The binder covers a patch on a DUF952 domain-containing protein where a short, glutamate-bearing helix lies near a strand and loops that offer proline, valine, glycine and tyrosine. The surface is thus partly acidic and partly nonpolar.

The target sequence is: MLLHIISKSDLERAKASGEIAPPSLESEGFVHCSYPDQLLIPANQRFHGRSDLVALVLNPAAIAQPLVVEDSYGSGTSFPHVYGPIPMDAIDRVIDFQPEPDGSFVLPPALRDSSHPDPESS

The starting design, a 93-residue minibinder, is: QGFGPTIAALRPAVAEVRAETEALEEEEGVPAGGYGSPAVRAARDRLNRAESLLKNIKHFHRLLRETSDPRKKAMYAEIIRYLFRLLRRALAE

Predicted complex (target, then binder):
Amino acid sequence: MLLHIISKSDLERAKASGEIAPPSLESEGFVHCSYPDQLLIPANQRFHGRSDLVALVLNPAAIAQPLVVEDSYGSGTSFPHVYGPIPMDAIDRVIDFQPEPDGSFVLPPALRDSSHPDPESS
Amino acid sequence: QGFGPTIAALRPAVAEVRAETEALEEEEGVPAGGYGSPAVRAARDRLNRAESLLKNIKHFHRLLRETSDPRKKAMYAEIIRYLFRLLRRALAE
Repeated sequence: MLLHIISKSDLERAKASGEIAPPSLESEGFVHCSYPDQLLIPANQRFHGRSDLVALVLNPAAIAQPLVVEDSYGSGTSFPHVYGPIPMDAIDRVIDFQPEPDGSFVLPPALRDSSHPDPESS
Repeated sequence: QGFGPTIAALRPAVAEVRAETEALEEEEGVPAGGYGSPAVRAARDRLNRAESLLKNIKHFHRLLRETSDPRKKAMYAEIIRYLFRLLRRALAE
């Protein structure tokens, strides 16, 4: 499951243009993405307190541009980067992404795998 | 391998953007890292983009030369060509 955090206004712009092309494409060459287990790192570092966000669930099979999992910042964690704009038909779901009252984020219920935690228990 | 001459040509172009940015900072009396005018901030942003893109081009060029996997070679070449386009655009601003 590949995720991208974007503002609602930038998503409307992407709908009008037909593609997701955030400023990082021009400045870094890629779209910042994440997997569910790392989503909260950029959310809490870059977007604290923002109430205008959504999380996009992306279908990698609909993305023709190169996807490279790399640690561009030396943080010790590799993140998926898409080297090119992402077409709108790559969006499987749009999930509202609201902070808690203190401005921090938690993983939305739609992205949790809490219903099937352990194959040994079945 | 075919990207070496282009990279060599782009390196001095990026160095010129750095020199232009530093000259503007000196003209306005702004030290490196100091708060500057909108023009200084725009020049710094352009420089940072150009240097980041060139660094990534060199990184993927190295990976392309090191791999024997033809699928990875094709992917790295596609990324390099895309990054060239972005860098040329930043240089033309």

At the start, the binder's second helix meets target E26, S27, E28, V68 and Y83, while its third lies against target G29, P66, Y83 and G84. All structures and outcomes here are computed predictions, not measurements. Each step makes an edit to the reference, meaning the best design so far, and is compared with it.

Can you tell me whether I79→F, in the binder's third helix, improves or worsens binding to the target?

Prediction: It worsens modelled binding greatly. In the reference, I79 rests against target P66 and Y83, but with phenylalanine the binder has no reliable placement. Both side chains are nonpolar, so the likely trouble is shape, with a broad, rigid ring crowding a space that suits isoleucine. I79 stays.

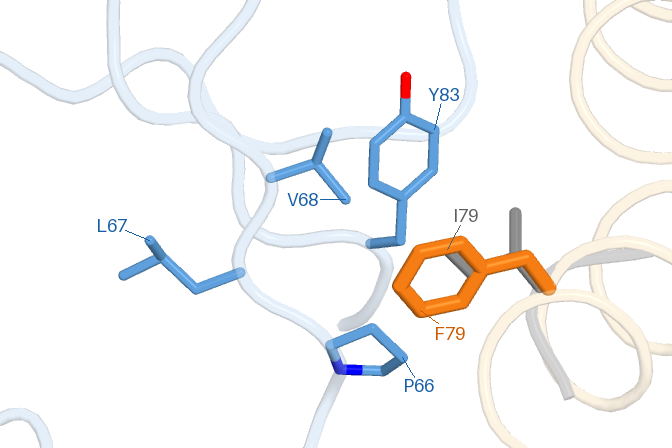
I79→F is laid onto the earlier design's pose, with the old side chain gray, the new one orange, and target P66, L67, V68 and Y83 blue. Only one of the repeated predictions is pictured each time, with dashes for its possible hydrogen bonds; the text follows the consensus of the predictions, so the two can differ.

Does R89→Y, further along the binder's third helix, reduce binding to the target?

Prediction: Yes, it is expected to reduce it sharply. R89 has no steady partner on the target, yet the tyrosine variant cannot be placed with confidence. The contacts do not explain this, although losing a positive charge near target E26 may play a part. The reference keeps R89.

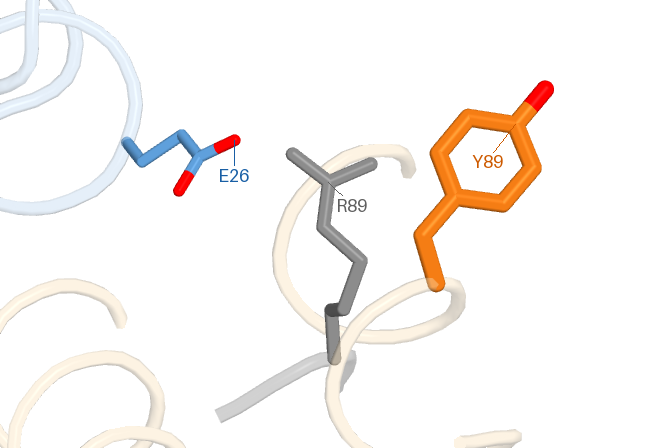
R89→Y is shown with target E26.

Evaluate R49→Q, in the binder's second helix: better binder, worse binder, or equivalent?

Prediction: A far worse binder, as computed. R49 lies against target E26 and S27, and no dependable complex emerges once it is replaced. Glutamine is polar but shorter and uncharged, which suggests that arginine's reach or charge matters beside this acidic helix. The edit is dropped.

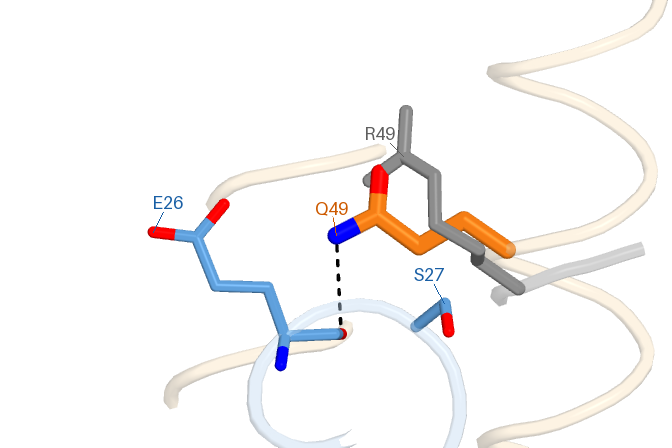
R49→Q appears beside target E26 and S27.

Does F60→Y, in the binder's second helix, compromise recognition of the target?

Prediction: Yes, predicted recognition is badly compromised. F60 presses against target V68 and Y83, whereas the variant's position on the target is uncertain. Tyrosine adds only a hydroxyl, which may be too polar or take up too much room in this contact. F60 remains.

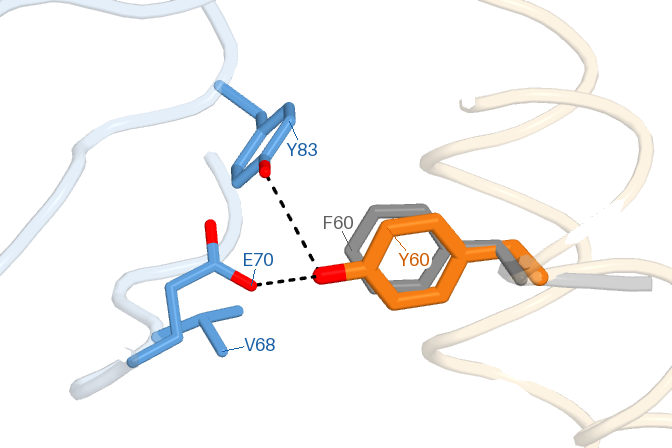
F60→Y is drawn with target V68, E70 and Y83.

How would binding to the target shift if the binder took on R49→Y?

Prediction: It would be expected to weaken a great deal. Arginine's contact with target E26 and S27 gives way to a complex too uncertain to interpret. A large ring serves no better than glutamine, so the position probably calls for a long, flexible, positive side chain. R49 is retained.

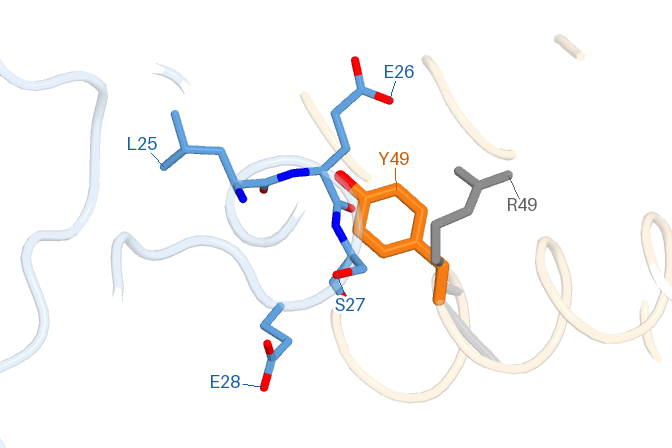
R49→Y is laid onto the earlier design's pose beside target L25, E26, S27 and E28.

Can you tell me whether L86→V, in the binder's third helix, improves or worsens binding?

Prediction: It improves modelled binding. Leucine only grazes target L25 and G29, while valine settles against target E26. The shorter branched side chain may let this end of the binder's helix sit more comfortably against the target's helix. V86 is carried forward in the new reference.

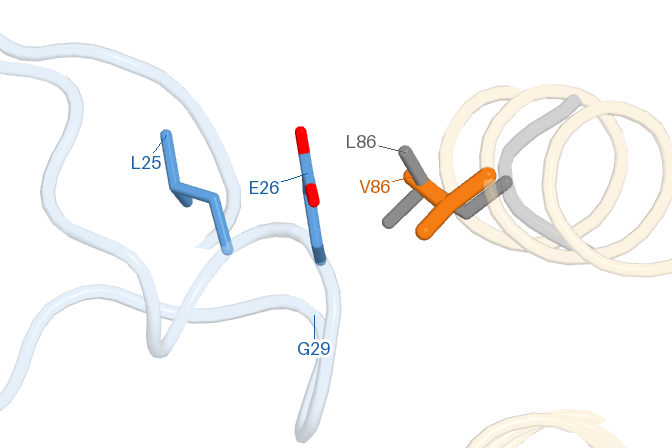
L86→V is shown among target L25, E26 and G29.

Does L53→V, in the binder's second helix, reduce binding to the target?

Prediction: Yes, computed binding falls steeply. L53 leans on target E28, and with valine the binder finds no convincing position. Valine is shorter, branches closer to the backbone and is less at home in a helix, so it may fail to cover the same spot. The swap that helps at position 86 does not transfer, and L53 stays.

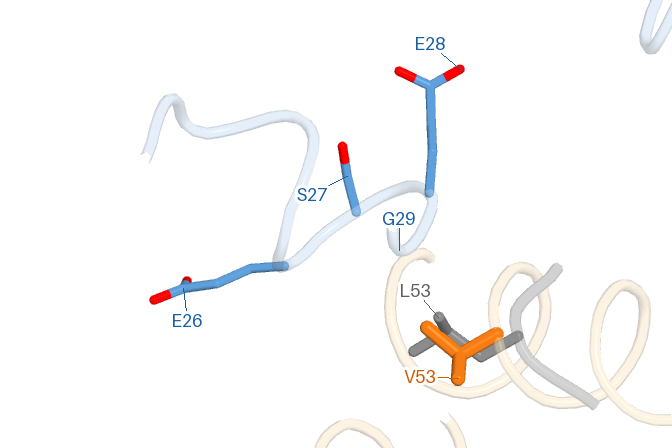
L53→V is shown facing target E26, S27, E28 and G29.

Evaluate the binder edit L53→R: better binder, worse binder, or equivalent?

Prediction: A much worse binder is expected. A positive charge might seem a natural partner for target E28, which leucine touches, but the variant yields no trustworthy complex. Glutamate also has a nonpolar stem, and a close fit against it may count for more here than charge pairing. The reference is unchanged.

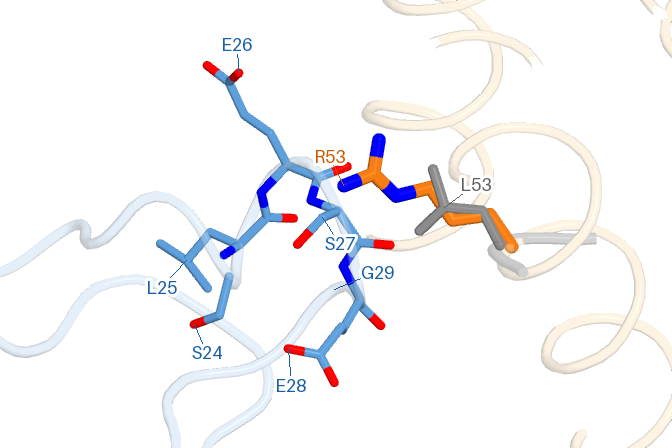
L53→R is laid onto the earlier design's pose, alongside target S24 through G29.

Does Y82→F, in the binder's third helix, compromise recognition of the target?

Prediction: No, predicted recognition improves. Tyrosine contacts target G29, Y83 and G84; phenylalanine keeps these and adds target L25 and P85. Glycines leave room for a ring to approach the backbone, and shedding the hydroxyl probably lets this one nestle closer to its nonpolar neighbours. F82 joins V86 in the reference.

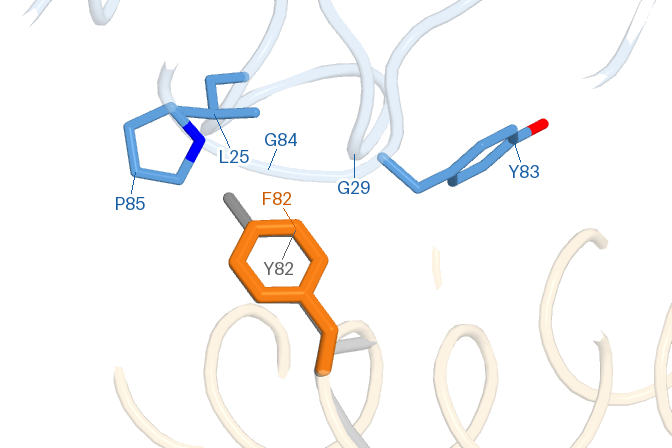
Y82→F is drawn with target L25, G29, Y83, G84 and P85.

How would binding shift if the binder took on M75→K in its third helix?

Prediction: Modelled binding would probably not shift. Methionine touches target P66 and V68. Lysine keeps the proline contact and forms a hydrogen bond to the backbone of target L67, while binder F60 picks up target V68. These exchanges appear to balance, and the reference keeps M75.

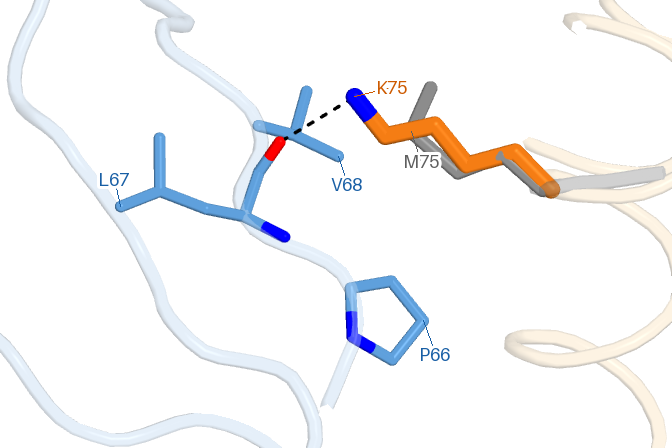
M75→K appears next to target P66, L67 and V68.

Can you tell me whether the binder edit F60→M improves or worsens binding?

Prediction: Neither; the computed effect looks neutral. In the current reference F60 rests on target Y83, and methionine does the same. An aromatic ring thus seems dispensable if a flexible, nonpolar side chain of similar size takes its place. With nothing gained, F60 stays.

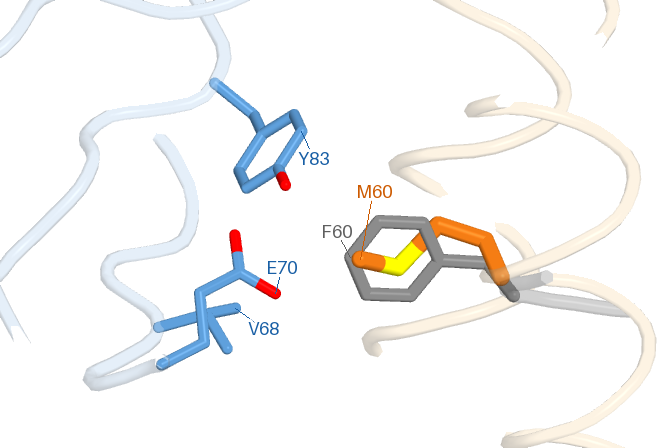
F60→M is shown near target V68, E70 and Y83.

Does the binder edit F60→D reduce binding to the target?

Prediction: Yes, it reduces predicted binding severely. Phenylalanine covers target Y83, but aspartate leaves the binder without a credible placement. Short and negative, it is a poor cover for a ring and may also be repelled by target E70. Together with the tyrosine and methionine results, this points to a nonpolar requirement. The edit is discarded.

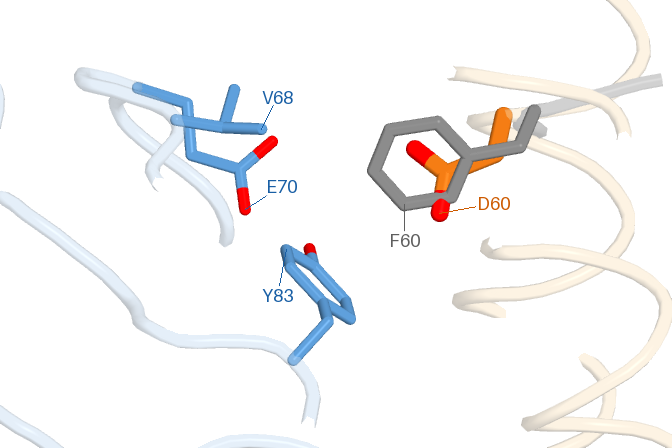
F60→D is drawn beside target V68, E70 and Y83.

Evaluate the binder edit F82→M: better binder, worse binder, or equivalent?

Prediction: A worse binder, as modelled. Phenylalanine spans target L25, G29, Y83, G84 and P85, of which methionine keeps only G29, and the binder moves on the target. Binder R49 leaves target S27, and binder L53 and N56 lose their hold on target E28. New hydrogen bonds join binder N48 to the backbone of target Y73, binder S52 to target S72, and binder N56 to target E70.

These bonds apparently do not repay the losses, suggesting that the flat ring at position 82 anchors the whole arrangement. F82 is kept.

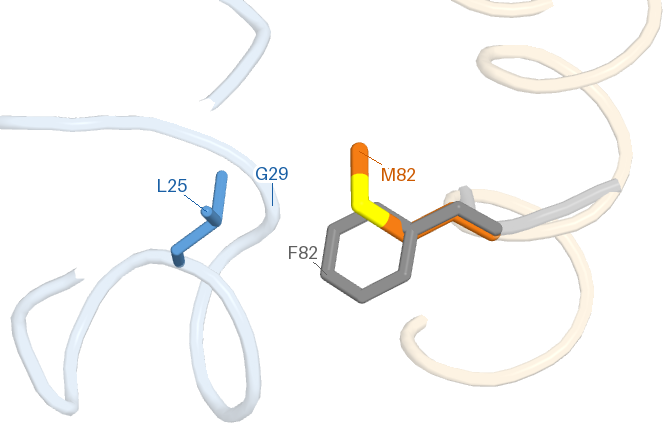
F82→M is shown with target L25 and G29, the old binder laid onto the new pose.

Does the binder edit L53→S compromise recognition of the target?

Prediction: Yes, recognition is expected to suffer heavily. With serine in place of the leucine that meets target E28, the complex becomes unreliable. A small polar side chain probably leaves that surface uncovered, in keeping with the need for leucine's shape suggested by valine and arginine. L53 remains.

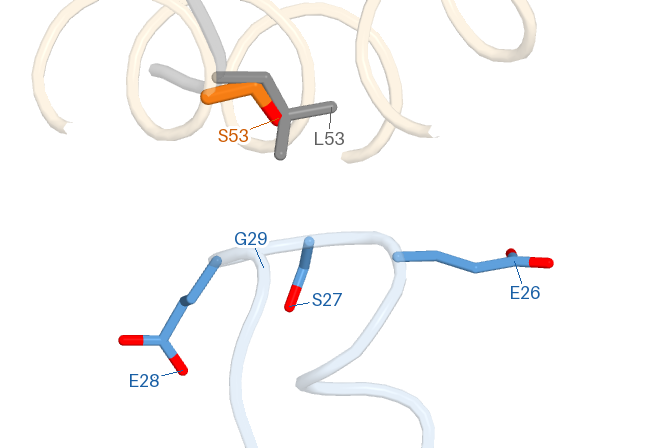
L53→S appears opposite target E26, S27, E28 and G29.

How would binding shift if the binder took on S52→T in its second helix?

Prediction: Computed binding would probably strengthen. Serine just brushes target S27 and E28, whereas threonine makes a proper contact with E28. Its extra methyl group plausibly fills a small gap while the hydroxyl is preserved. T52 enters the reference alongside F82 and V86.

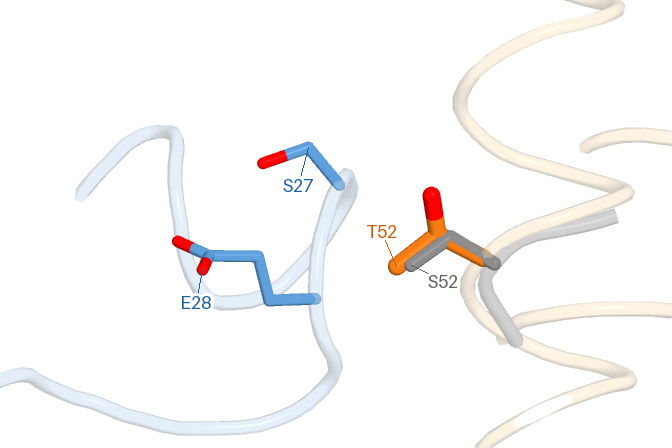
S52→T is shown beside target S27 and E28.

With T52 now in the binder, can you tell me whether M75→K improves or worsens binding?

Prediction: Neither; modelled binding again holds about level. Lysine keeps methionine's contact with target P66 and trades target V68 for a hydrogen bond to the backbone of target L67. This time binder R89 also forms a salt bridge with target E26. Such polar links may add little because water competes for them. M75 stays.

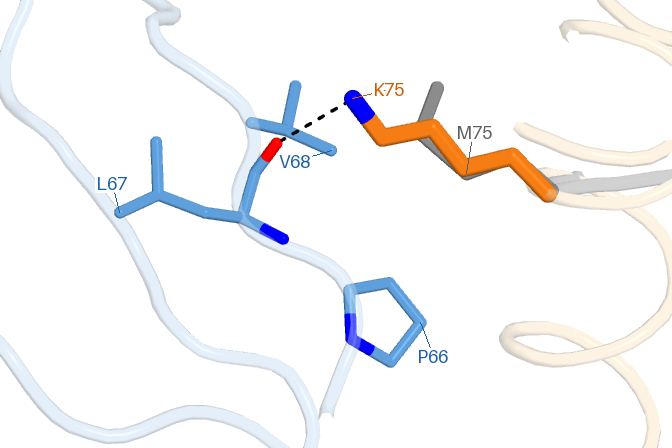
M75→K is drawn with target P66, L67 and V68.

Does P38→A, in the binder's second helix, reduce binding to the target?

Prediction: No, binding is expected to hold. Neither proline nor alanine makes steady contact with the target here. Removing proline frees the local backbone, but that seems to matter little away from the interface. The reference keeps P38.

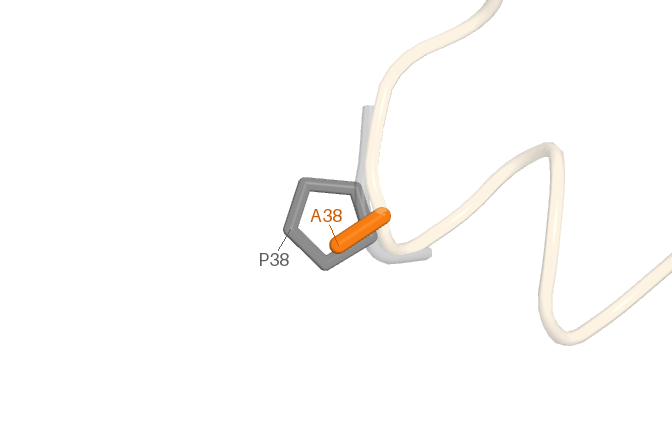
P38→A is shown with no target residue close enough to be drawn.

Evaluate the binder edit L53→K: better binder, worse binder, or equivalent?

Prediction: A far worse binder is predicted. Leucine's contact with target E28 is replaced by no clear arrangement at all. As with arginine, an opposite charge does not appear to substitute for a well-fitted nonpolar side chain. L53 is retained.

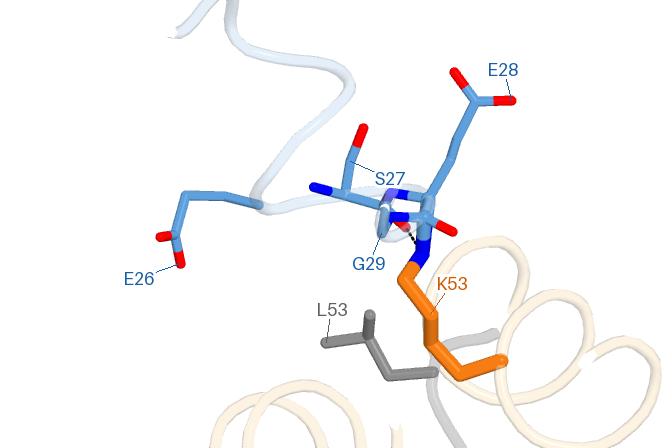
L53→K is shown against target E26, S27, E28 and G29.

The best design overall carries S52→T, Y82→F and L86→V. It is predicted to be a far better binder than the start, and its interface is modelled with confidence.

Its sequence is: QGFGPTIAALRPAVAEVRAETEALEEEEGVPAGGYGSPAVRAARDRLNRAETLLKNIKHFHRLLRETSDPRKKAMYAEIIRFLFRVLRRALAE

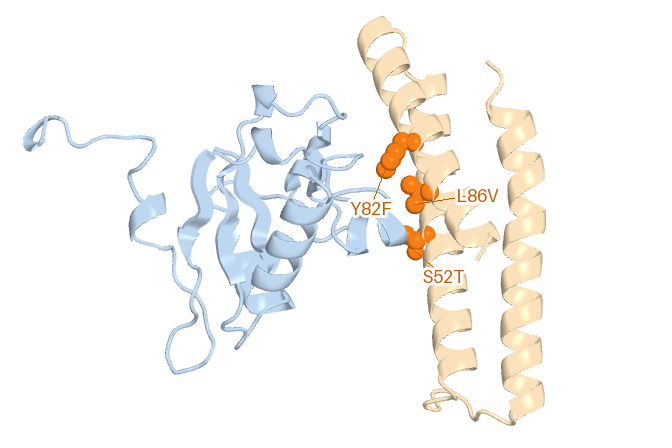
The whole final complex is shown with the target pale blue, the binder pale orange, and the side chains that differ from the start as orange spheres.

What, then, does this target want from a binder?

Along the target's acidic helix, the predictions favor closely fitted side chains. Binder R49 reaches target E26 and S27, binder T52 and L53 meet target E28, and the compact binder V86 sits against target E26. Binder N56, which no step tests, hydrogen bonds to the backbone of target E28. Arginine is favored over the alternatives tried at binder positions 49 and 89, but position 53 prefers leucine to both smaller and positively charged side chains.

Over the loops and strand, the predictions favor nonpolar side chains of suitable shape. Phenylalanine at binder position 82 does better than tyrosine or methionine, binder I79 bridges target P66 and Y83, and either phenylalanine or methionine at binder position 60 covers target Y83. The untested binder residues E78 and L83 add contact, the former with target P66 and the latter with target G29 and Y83. Binder position 75 accepts methionine or lysine.

The predictions argue against a bulky ring at binder position 79, a hydroxyl or negative charge at 60, and giving up the ring at 82. They also caution against adding a positive charge at the cost of a good fit merely because a target glutamate is near.